# Antibody substitutions against a Paenibacillus LytTR family protein

The target was a LytTR family DNA-binding domain-containing protein from Paenibacillus.

Target sequence: MEIYGVGASADGKDIQKFDLMEDVEYIKVRNKIPVFHTTKGVFYQVVTLKQLEAWLYPYGFRKLDKTNLVNIAKITKVDYENRLVYFENGSYTTVSIYKLPELKKMLEERDDIL

Starting antibody Fv, numbered sequentially along each chain: VH: QVQLVQSGAEVKKPGSSVKVSCKASGGSINQFIVSWVRQAPGQGLEWMGWIIPIGGITNYAQKFQGRVIITADESSNTAYMELNSLKSEDTAVYYCAKIDFLFLMPPPPPDPSDFYIWGQGTMVTVSS VL: DIVLTQTPLSLPVSLGDQASISCRSSQSLLDSNGVNFLHWYLQKPGQSPKLLIYKASNRASGVPDRFSGSGSGTDFTLKISRVEAEDLGVYFCSQIINFKSITFGAGTKLELK

Computed backbone of the complex, before any changes:
Amino acid sequence: MEIYGVGASADGKDIQKFDLMEDVEYIKVRNKIPVFHTTKGVFYQVVTLKQLEAWLYPYGFRKLDKTNLVNIAKITKVDYENRLVYFENGSYTTVSIYKLPELKKMLEERDDIL
Amino acid sequence: QVQLVQSGAEVKKPGSSVKVSCKASGGSINQFIVSWVRQAPGQGLEWMGWIIPIGGITNYAQKFQGRVIITADESSNTAYMELNSLKSEDTAVYYCAKIDFLFLMPPPPPDPSDFYIWGQGTMVTVSS
Amino acid sequence: DIVLTQTPLSLPVSLGDQASISCRSSQSLLDSNGVNFLHWYLQKPGQSPKLLIYKASNRASGVPDRFSGSGSGTDFTLKISRVEAEDLGVYFCSQIINFKSITFGAGTKLELK
């Protein structure tokens, strides 16, 4: 699914296209704005994390901590001791202790499908 | 809930300029797109341009390119539309409108009432 | 620019009638995700336009279910199953696809016979 975000480029701030499911690893709030961390760069949208959570739930995004929304399909490993989830490029975000059981179940279900 | 309040009516002479303000409340202007649309008496709606305030990114209708300047000021939570070299055919009601960024995306989960909100309009009369 | 052609331009009705308004686009409004970026507004006399239907078929908050939108690509329809007095006014279709220009149809005036 192609979507739009605002991203810094060599030409300044511009509107960029990226694929939600293929490119987006996680979303994290920075300065009250959701920031999309993608394999094609860092982009933002002028919406709330609550709206994004509701919108992106059908596409396999889940809230793992207070300020993030994570593409479960893109997680490559979990550090359970430090409560971190990692992506292919070595980027990472956090998971709350209360979400660890759910995360483990979601990853088992994902891996059973594959 | 976002509300948009525009500046008052103006009477202008041909060749002059007008600058209409659009103040947002109930949300930051950096959280949406501001569009400007006009309506001449007894006529339809005509899009003039939009701005993404957080990025300073503008797009103008071809008809108004070179005559219109759309700006935003985060500190006052206000967008502006300036139309230069006024003619009598520029007599119209000028509207600002909020467009939610998700309005331009695949359908979000519900509460679409906030996706597209109009200001009350500003009458600009251009006469000799 | 994308041209939107509305028909009819005037639609006289009696209260309780069914009403149907057409909007035809010069280019497809269907994006790569299968979403139609065609929207409907109602402008009552002396008021700002209000969003009625967005993305072809979705009712805005507070819009009664007697309003329905349909269509895809280039051909779109707004229907009112039972016209009420509060529904009178001018209906506009509008498009906003790919962050390009925004355009409006000429409007359809829904008025009493």
């Amino acid at each position: 699914m192609e979507i739009y975000g605002v991203g810094a480029s060599a030409d300044g701030k511009d509107i960029q296209k990226f694929d939600l499911m293929e490119d987006v690893e996680y979303i994290k709030v920075r300065n009250k704005i959701p920031v999309f961390h993608t394999t094609k760069g860092v982009f933002y949208q002028v919406v709330t994390l609550k709206q994004l959570e509701a919108w992106l739930y059908p596409y396999g995004f889940r809230k793992l901590d207070k300020t993030n929304l994570v593409n479960i399909a893109k997680i490559t490993k979990v550090d359970y001791e430090n409560r971190l989830v990692y992506f292919e490029n070595g980027s990472y975000t956090t998971v709350s202790i209360y979400k660890l059981p759910e995360l483990k179940k979601m990853l088992e279900e994902r891996d059973d499908i594959l | 809930q976002v509300q948009l309040v525009q500046s008052g009516a103006e009477v202008k002479k041909p060749g002059s300029s007008v600058k209409v303000s659009c103040k947002a409340s109930g949300g930051s202007i950096n959280q949406f797109i501001v569009s400007w649309v006009r309506q001449a008496p007894g006529q339809g709606l005509e899009w003039m341009g939009w701005i993404i305030p957080i990025g300073g990114i503008t797009n103008y209708a071809q008809k108004f390119q070179g005559r219109v300047i759309i700006t935003a000021d985060e500190s006052s939570n206000t967008a502006y539309m300036e139309l230069n070299s006024l003619k009598s055919e520029d007599t119209a009601v000028y509207y600002c409108a909020k467009i939610d960024f998700l309005f331009l995306m695949p359908p979000p989960p519900p509460d679409p009432s906030d996706f597209y909100i109009w200001g009350q309009g500003t009458m600009v009369t251009v006469s000799s | 620019d994308i041209v939107l052609t509305q028909t009819p331009l005037s639609l006289p009705v009696s209260l309780g009638d069914q009403a149907s308004i057409s909007c035809r686009s010069s280019q497809s409004l269907l994006d790569s995700n299968g979403v139609n970026f065609l929207h409907w507004y109602l402008q009552k006399p002396g008021q700002s336009p209000k969003l009625l239907i967005y993305k072809a078929s979705n009712r805005a908050s507070g819009v009664p279910d007697r309003f329905s939108g349909s269509g895809s690509g280039t051909d779109f329809t707004l229907k009112i199953s039972r016209v009420e007095a509060e529904d009178l006014g001018v209906y506009f279709c509008s498009q906003i696809i790919n962050f390009k220009s925004i355009t409006f149809g000429a409007g359809t005036k829904l008025e009493l016979k």

All structures and binding outcomes here are computational predictions, and none was measured in an assay.

## Heavy P109A

Heavy P109A appeared inconsequential for predicted binding. This CDR-H3 proline lay against W55 in a target helix, and alanine kept the contact. Heavy P108 gained contact with target Y59, while light N98 lost its hydrogen bond to target Y4. The starting design remained the template, the best design so far.

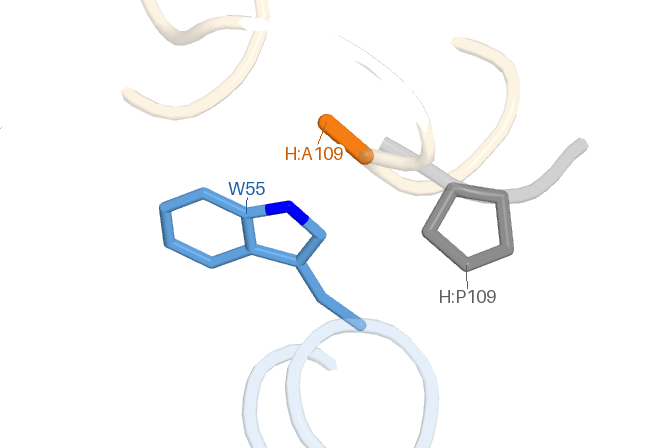
Heavy P109A beside target W55, with the old binder overlaid on the new pose (old side chain gray, new orange, target blue). Only one of the repeated predictions is pictured each time, with dashes for its possible hydrogen bonds; the text goes by what most predictions agree on, which may be fewer bonds.

## Heavy F101W+P107Y

In the presence of heavy F101W+P107Y, both in CDR-H3, predicted binding was enhanced. F101 had contacted target Y4, G5, Q45 and V46; tryptophan gave up Y4 but added V6, I15 and V47. P107 had only grazed target W55, whereas tyrosine reached target M1, I3, W55 and L56. Both larger rings plausibly buried more nonpolar surface, though their contributions could not be separated. This mutant became the template.

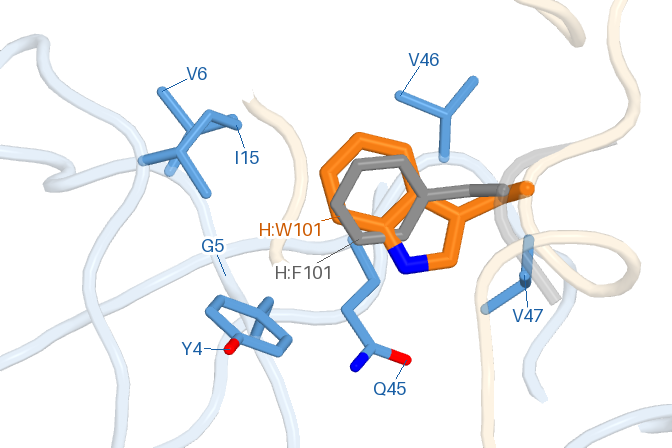
Heavy F101W with target Y4, G5, V6, I15 and Q45–V47.

## Heavy W101Y

Heavy W101Y, in CDR-H3, greatly weakened predicted binding. Tyrosine retained target Q45, V46 and V47 but lost G5, V6 and I15. Aromatic character alone was evidently insufficient, and the broader indole probably bridged the two groups of residues better. The template kept W101.

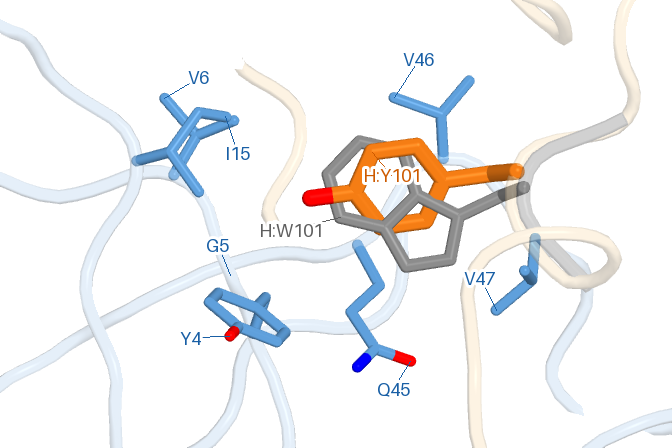
Heavy W101Y with target Y4, G5, V6, I15 and Q45–V47.

## Heavy G55A + light F99R

For heavy G55A + light F99R, expected binding was on par with the template's. In CDR-H2, alanine turned a marginal contact with target Y44 into packing. In CDR-L3, arginine kept phenylalanine's contact with target Y4 but lost I15. A gain may have offset a loss, or neither mattered much. Neither substitution was retained.

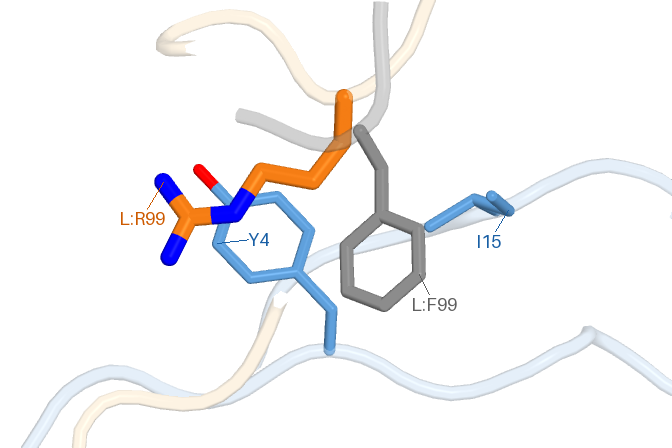
Light F99R with target Y4 and I15.

## Heavy I52F

In the heavy I52F mutant, the modelled interaction was weakened. The CDR-H2 isoleucine had brushed target V6, I15 and V46, while phenylalanine settled against V6 alone. Heavy M105 also lost target I3, and light N98 lost its hydrogen bond to target Y4, suggesting that the bulkier ring disturbed the wider fit. I52 stayed.

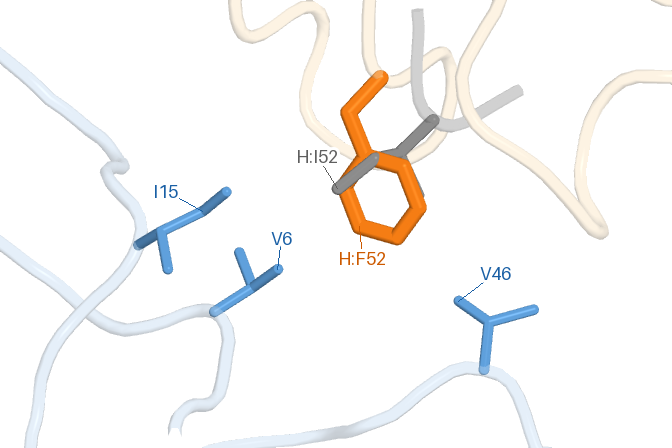
Heavy I52F with target V6, I15 and V46.

## Light N33Q

Light N33Q appeared detrimental to predicted binding. The CDR-L1 asparagine had rested against target M1 and E2 and formed a hydrogen bond to the E2 backbone. Glutamine kept only the M1 contact, probably because its extra methylene carried the amide out of position. The template was unchanged.

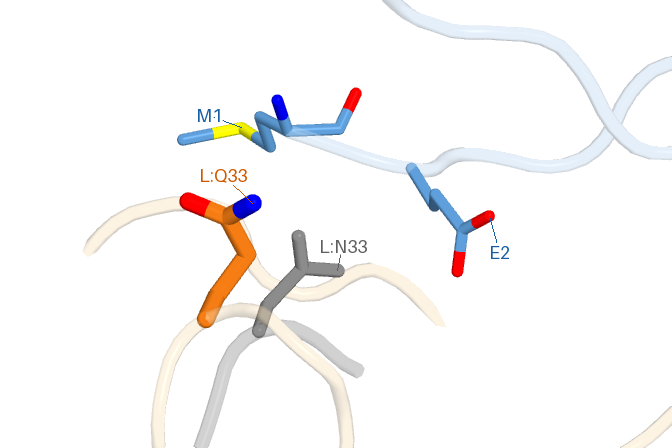
Light N33Q with target M1 and E2.

## Heavy G55F

With heavy G55F, computed binding was enhanced. Glycine had scarcely reached target Y44 from CDR-H2, but phenylalanine packed against both Y44 and V6, and heavy I52 gained contact with target I15. The ring presumably covered a hydrophobic patch that glycine had left open. This mutant became the template.

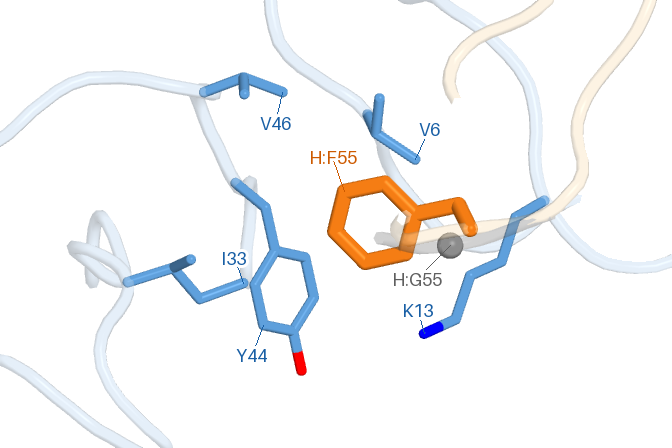
Heavy G55F with target V6, K13, I33, Y44 and V46.

## Heavy F55I+W101T

Heavy F55I+W101T, spanning CDR-H2 and CDR-H3, greatly weakened predicted binding. Isoleucine held target V6 but lost Y44. Threonine made hydrogen bonds to the backbone of target V46 and V47, yet of tryptophan's broad packing only the V46 contact survived. The new bonds apparently could not make up for the loss of two rings, and both substitutions were discarded.

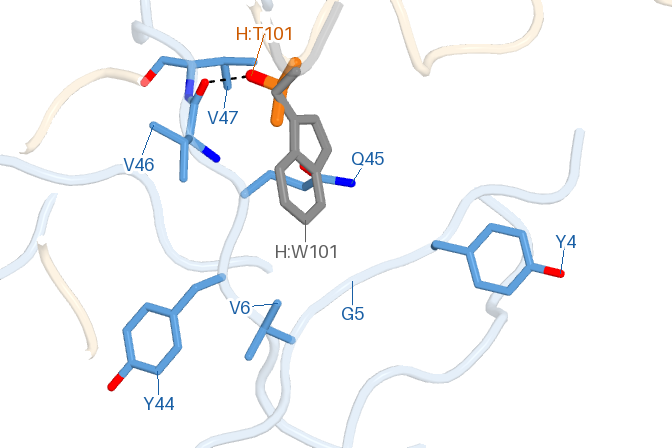
Heavy W101T with target Y4–V6 and Y44–V47.

## Heavy M105I

For heavy M105I, expected binding matched the template's. The CDR-H3 methionine had touched target I3, Q45 and W55, and the shorter, branched isoleucine touched only W55. Heavy P108 picked up target W55, while heavy W101 lost target V6 and heavy Y107 lost target M1. The contacts did not explain why these losses were tolerated. M105 stayed.

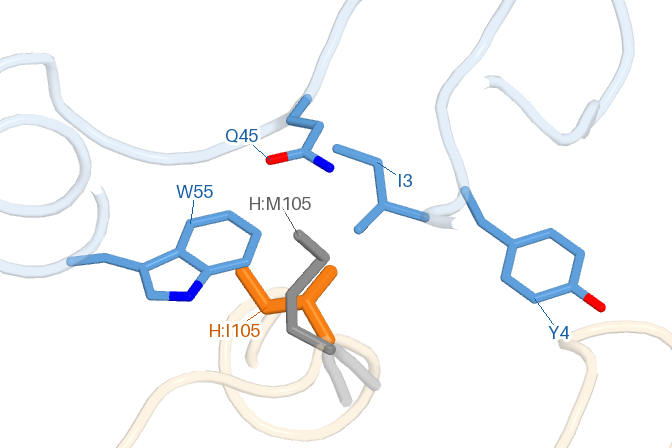
Heavy M105I with target I3, Y4, Q45 and W55.

## Heavy F55Q

In the heavy F55Q mutant, the modelled interaction was weakened. Phenylalanine's packing on target V6 and Y44 gave way to glancing contacts with K13 and Y44, and heavy I52 lost target I15. A flexible polar amide seemed poorly suited to this nonpolar patch, and it was not adopted.

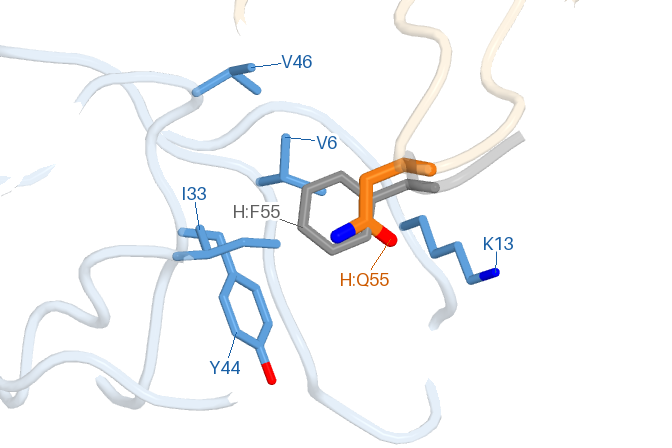
Heavy F55Q with target V6, K13, I33, Y44 and V46.

## Heavy F55T

Heavy F55T appeared detrimental to predicted binding. Threonine still met target V6 but no longer Y44, although heavy I57 gained contact with target D14. Together with the glutamine result, this suggested that the site favored a nonpolar group large enough to span V6 and Y44. F55 remained.

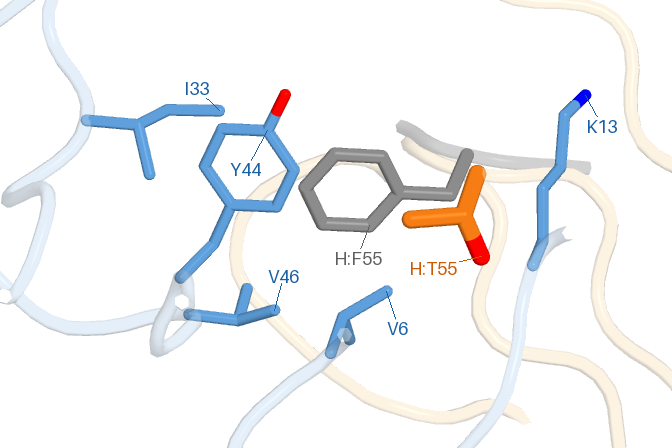
Heavy F55T with target V6, K13, I33, Y44 and V46.

## Heavy F32P+L102P

In the presence of heavy F32P+L102P, predicted binding was greatly diminished. Position 32, in CDR-H1, only skimmed target V46 with either residue. In CDR-H3, leucine had packed against target V47, Q51 and W55, whereas proline made no stable contact. Heavy W101 also lost target V6, and heavy M105 and P106 lost target I3. Losing leucine was a plausible cause, but either proline could have distorted its loop. Neither was kept.

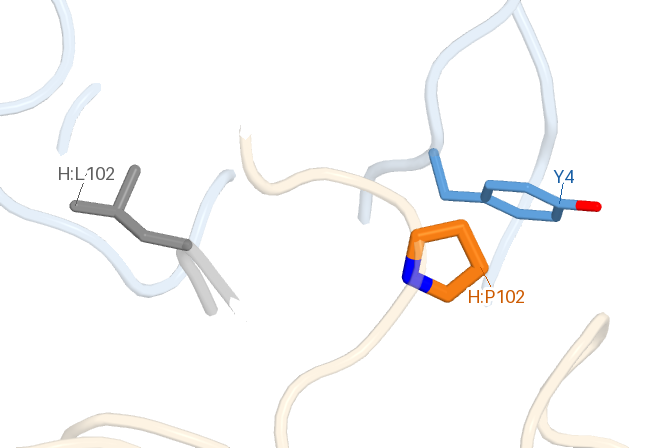
Heavy L102P with target Y4, the old binder overlaid on the new pose.

## Heavy W50D + light S32H

Heavy W50D + light S32H, in CDR-H2 and CDR-L1 respectively, weakened predicted binding. Tryptophan had leaned on target I15, while aspartate found no lasting contact. Histidine touched target E2 but lacked serine's hydrogen bond to it. Gains elsewhere, including a salt bridge from light K100 to target D14, apparently did not compensate. Either substitution could have been responsible, and the template stood.

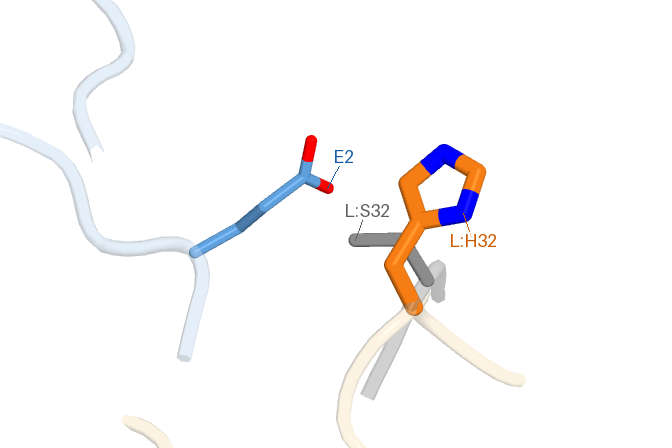
Light S32H with target E2.

## Heavy W101G+Y107L

For heavy W101G+Y107L, expected binding was far weaker than the template's. Glycine replaced all of tryptophan's packing with a backbone-to-backbone hydrogen bond to target V46. Leucine kept the contacts that tyrosine made in this template, with target M1 and Y59, and added W55. Given the W101Y result, removal of the indole was the likelier cause. Both were dropped.

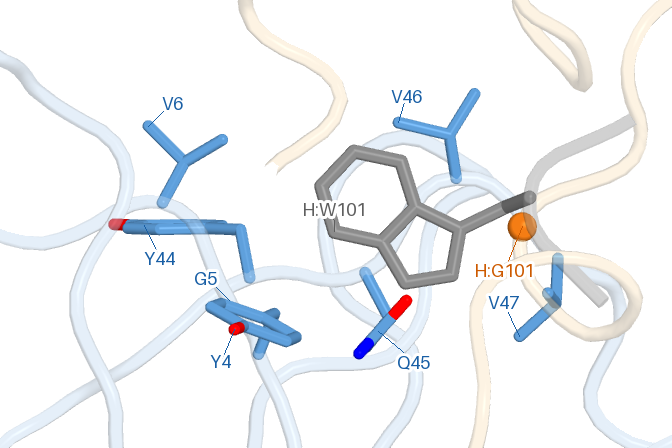
Heavy W101G with target Y4–V6 and Y44–V47.

## Heavy L102D + light F99R

In the heavy L102D + light F99R mutant, the predicted interaction was greatly weakened. The complex could not be modelled reliably, so the new contacts were unknown. Leucine had lain against target V47, Q51 and W55, and phenylalanine against target Y4 and I15. Since light F99R had been tolerated in an earlier pairing, suspicion fell on the aspartate, whose charge would be costly to bury there. Neither was carried forward.

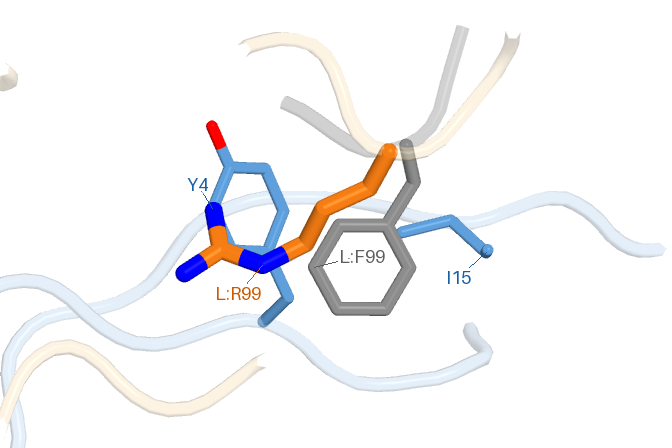
Light F99R with target Y4 and I15, the mutant overlaid on the template's pose.

## Light N98Y

Light N98Y appeared beneficial to predicted binding. In this template, the CDR-L3 asparagine packed against target Y4, and tyrosine did the same. A ring may have offered Y4 a broader surface, though the contacts alone did not explain the gain. This mutant became the template.

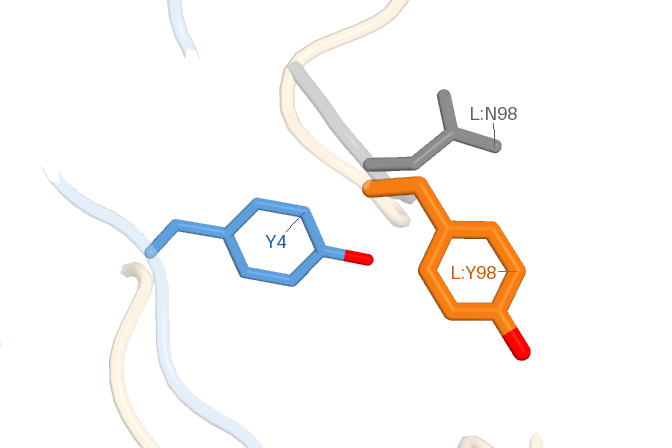
Light N98Y with target Y4.

## Light N33K

With light N33K, computed binding was greatly diminished. Lysine kept the contact with target M1 but lost the hydrogen bond to the E2 backbone, and light S32 lost its own bond to E2. Despite the nearby glutamate, a long cationic side chain did not help. As with glutamine, the site seemed to depend on asparagine's short reach, and N33 was retained.

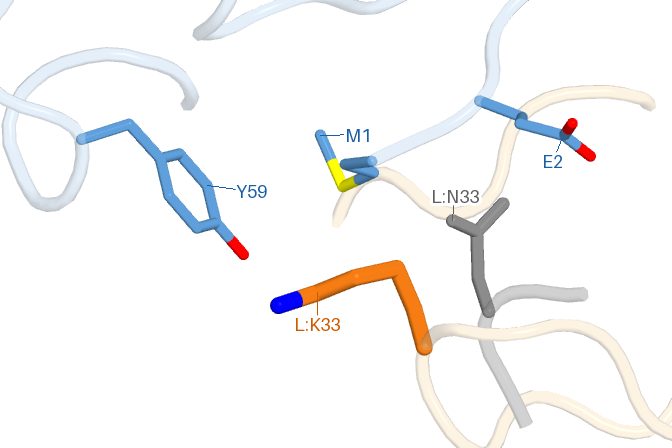
Light N33K with target M1, E2 and Y59.

## The final design and what the target wanted

The best design carried heavy G55F+F101W+P107Y and light N98Y. Its predicted binding was far stronger than the starting design's, and its interface was modelled with confidence.

Final sequence: VH: QVQLVQSGAEVKKPGSSVKVSCKASGGSINQFIVSWVRQAPGQGLEWMGWIIPIFGITNYAQKFQGRVIITADESSNTAYMELNSLKSEDTAVYYCAKIDWLFLMPYPPPDPSDFYIWGQGTMVTVSS VL: DIVLTQTPLSLPVSLGDQASISCRSSQSLLDSNGVNFLHWYLQKPGQSPKLLIYKASNRASGVPDRFSGSGSGTDFTLKISRVEAEDLGVYFCSQIIYFKSITFGAGTKLELK

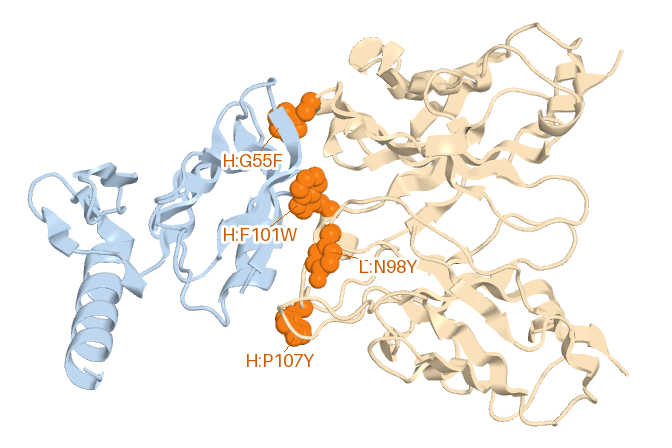
The final complex, with the target pale blue, the binder pale orange and the substituted side chains as orange spheres.

The predictions favored large aromatic side chains on the target's nonpolar surface: tryptophan at heavy 101 against target G5 and Q45–V47, phenylalanine at heavy 55 across target V6 and Y44, and tyrosine at light 98 against target Y4. Heavy Y107, near target M1 and W55, also belonged to the best design but was never tested alone. Heavy L102 supplied aliphatic packing against target V47, Q51 and W55, while heavy 105 and 109 tolerated isoleucine and alanine, respectively. At target E2, the models favored short hydrogen-bonding residues, clearly for light N33 and tentatively for light S32.

The predictions argued against smaller residues at heavy 101, polar replacements for heavy F55, a bulky ring at heavy 52 and longer side chains at light 33. On the evidence of paired substitutions only, they also disfavored proline or aspartate at heavy 102.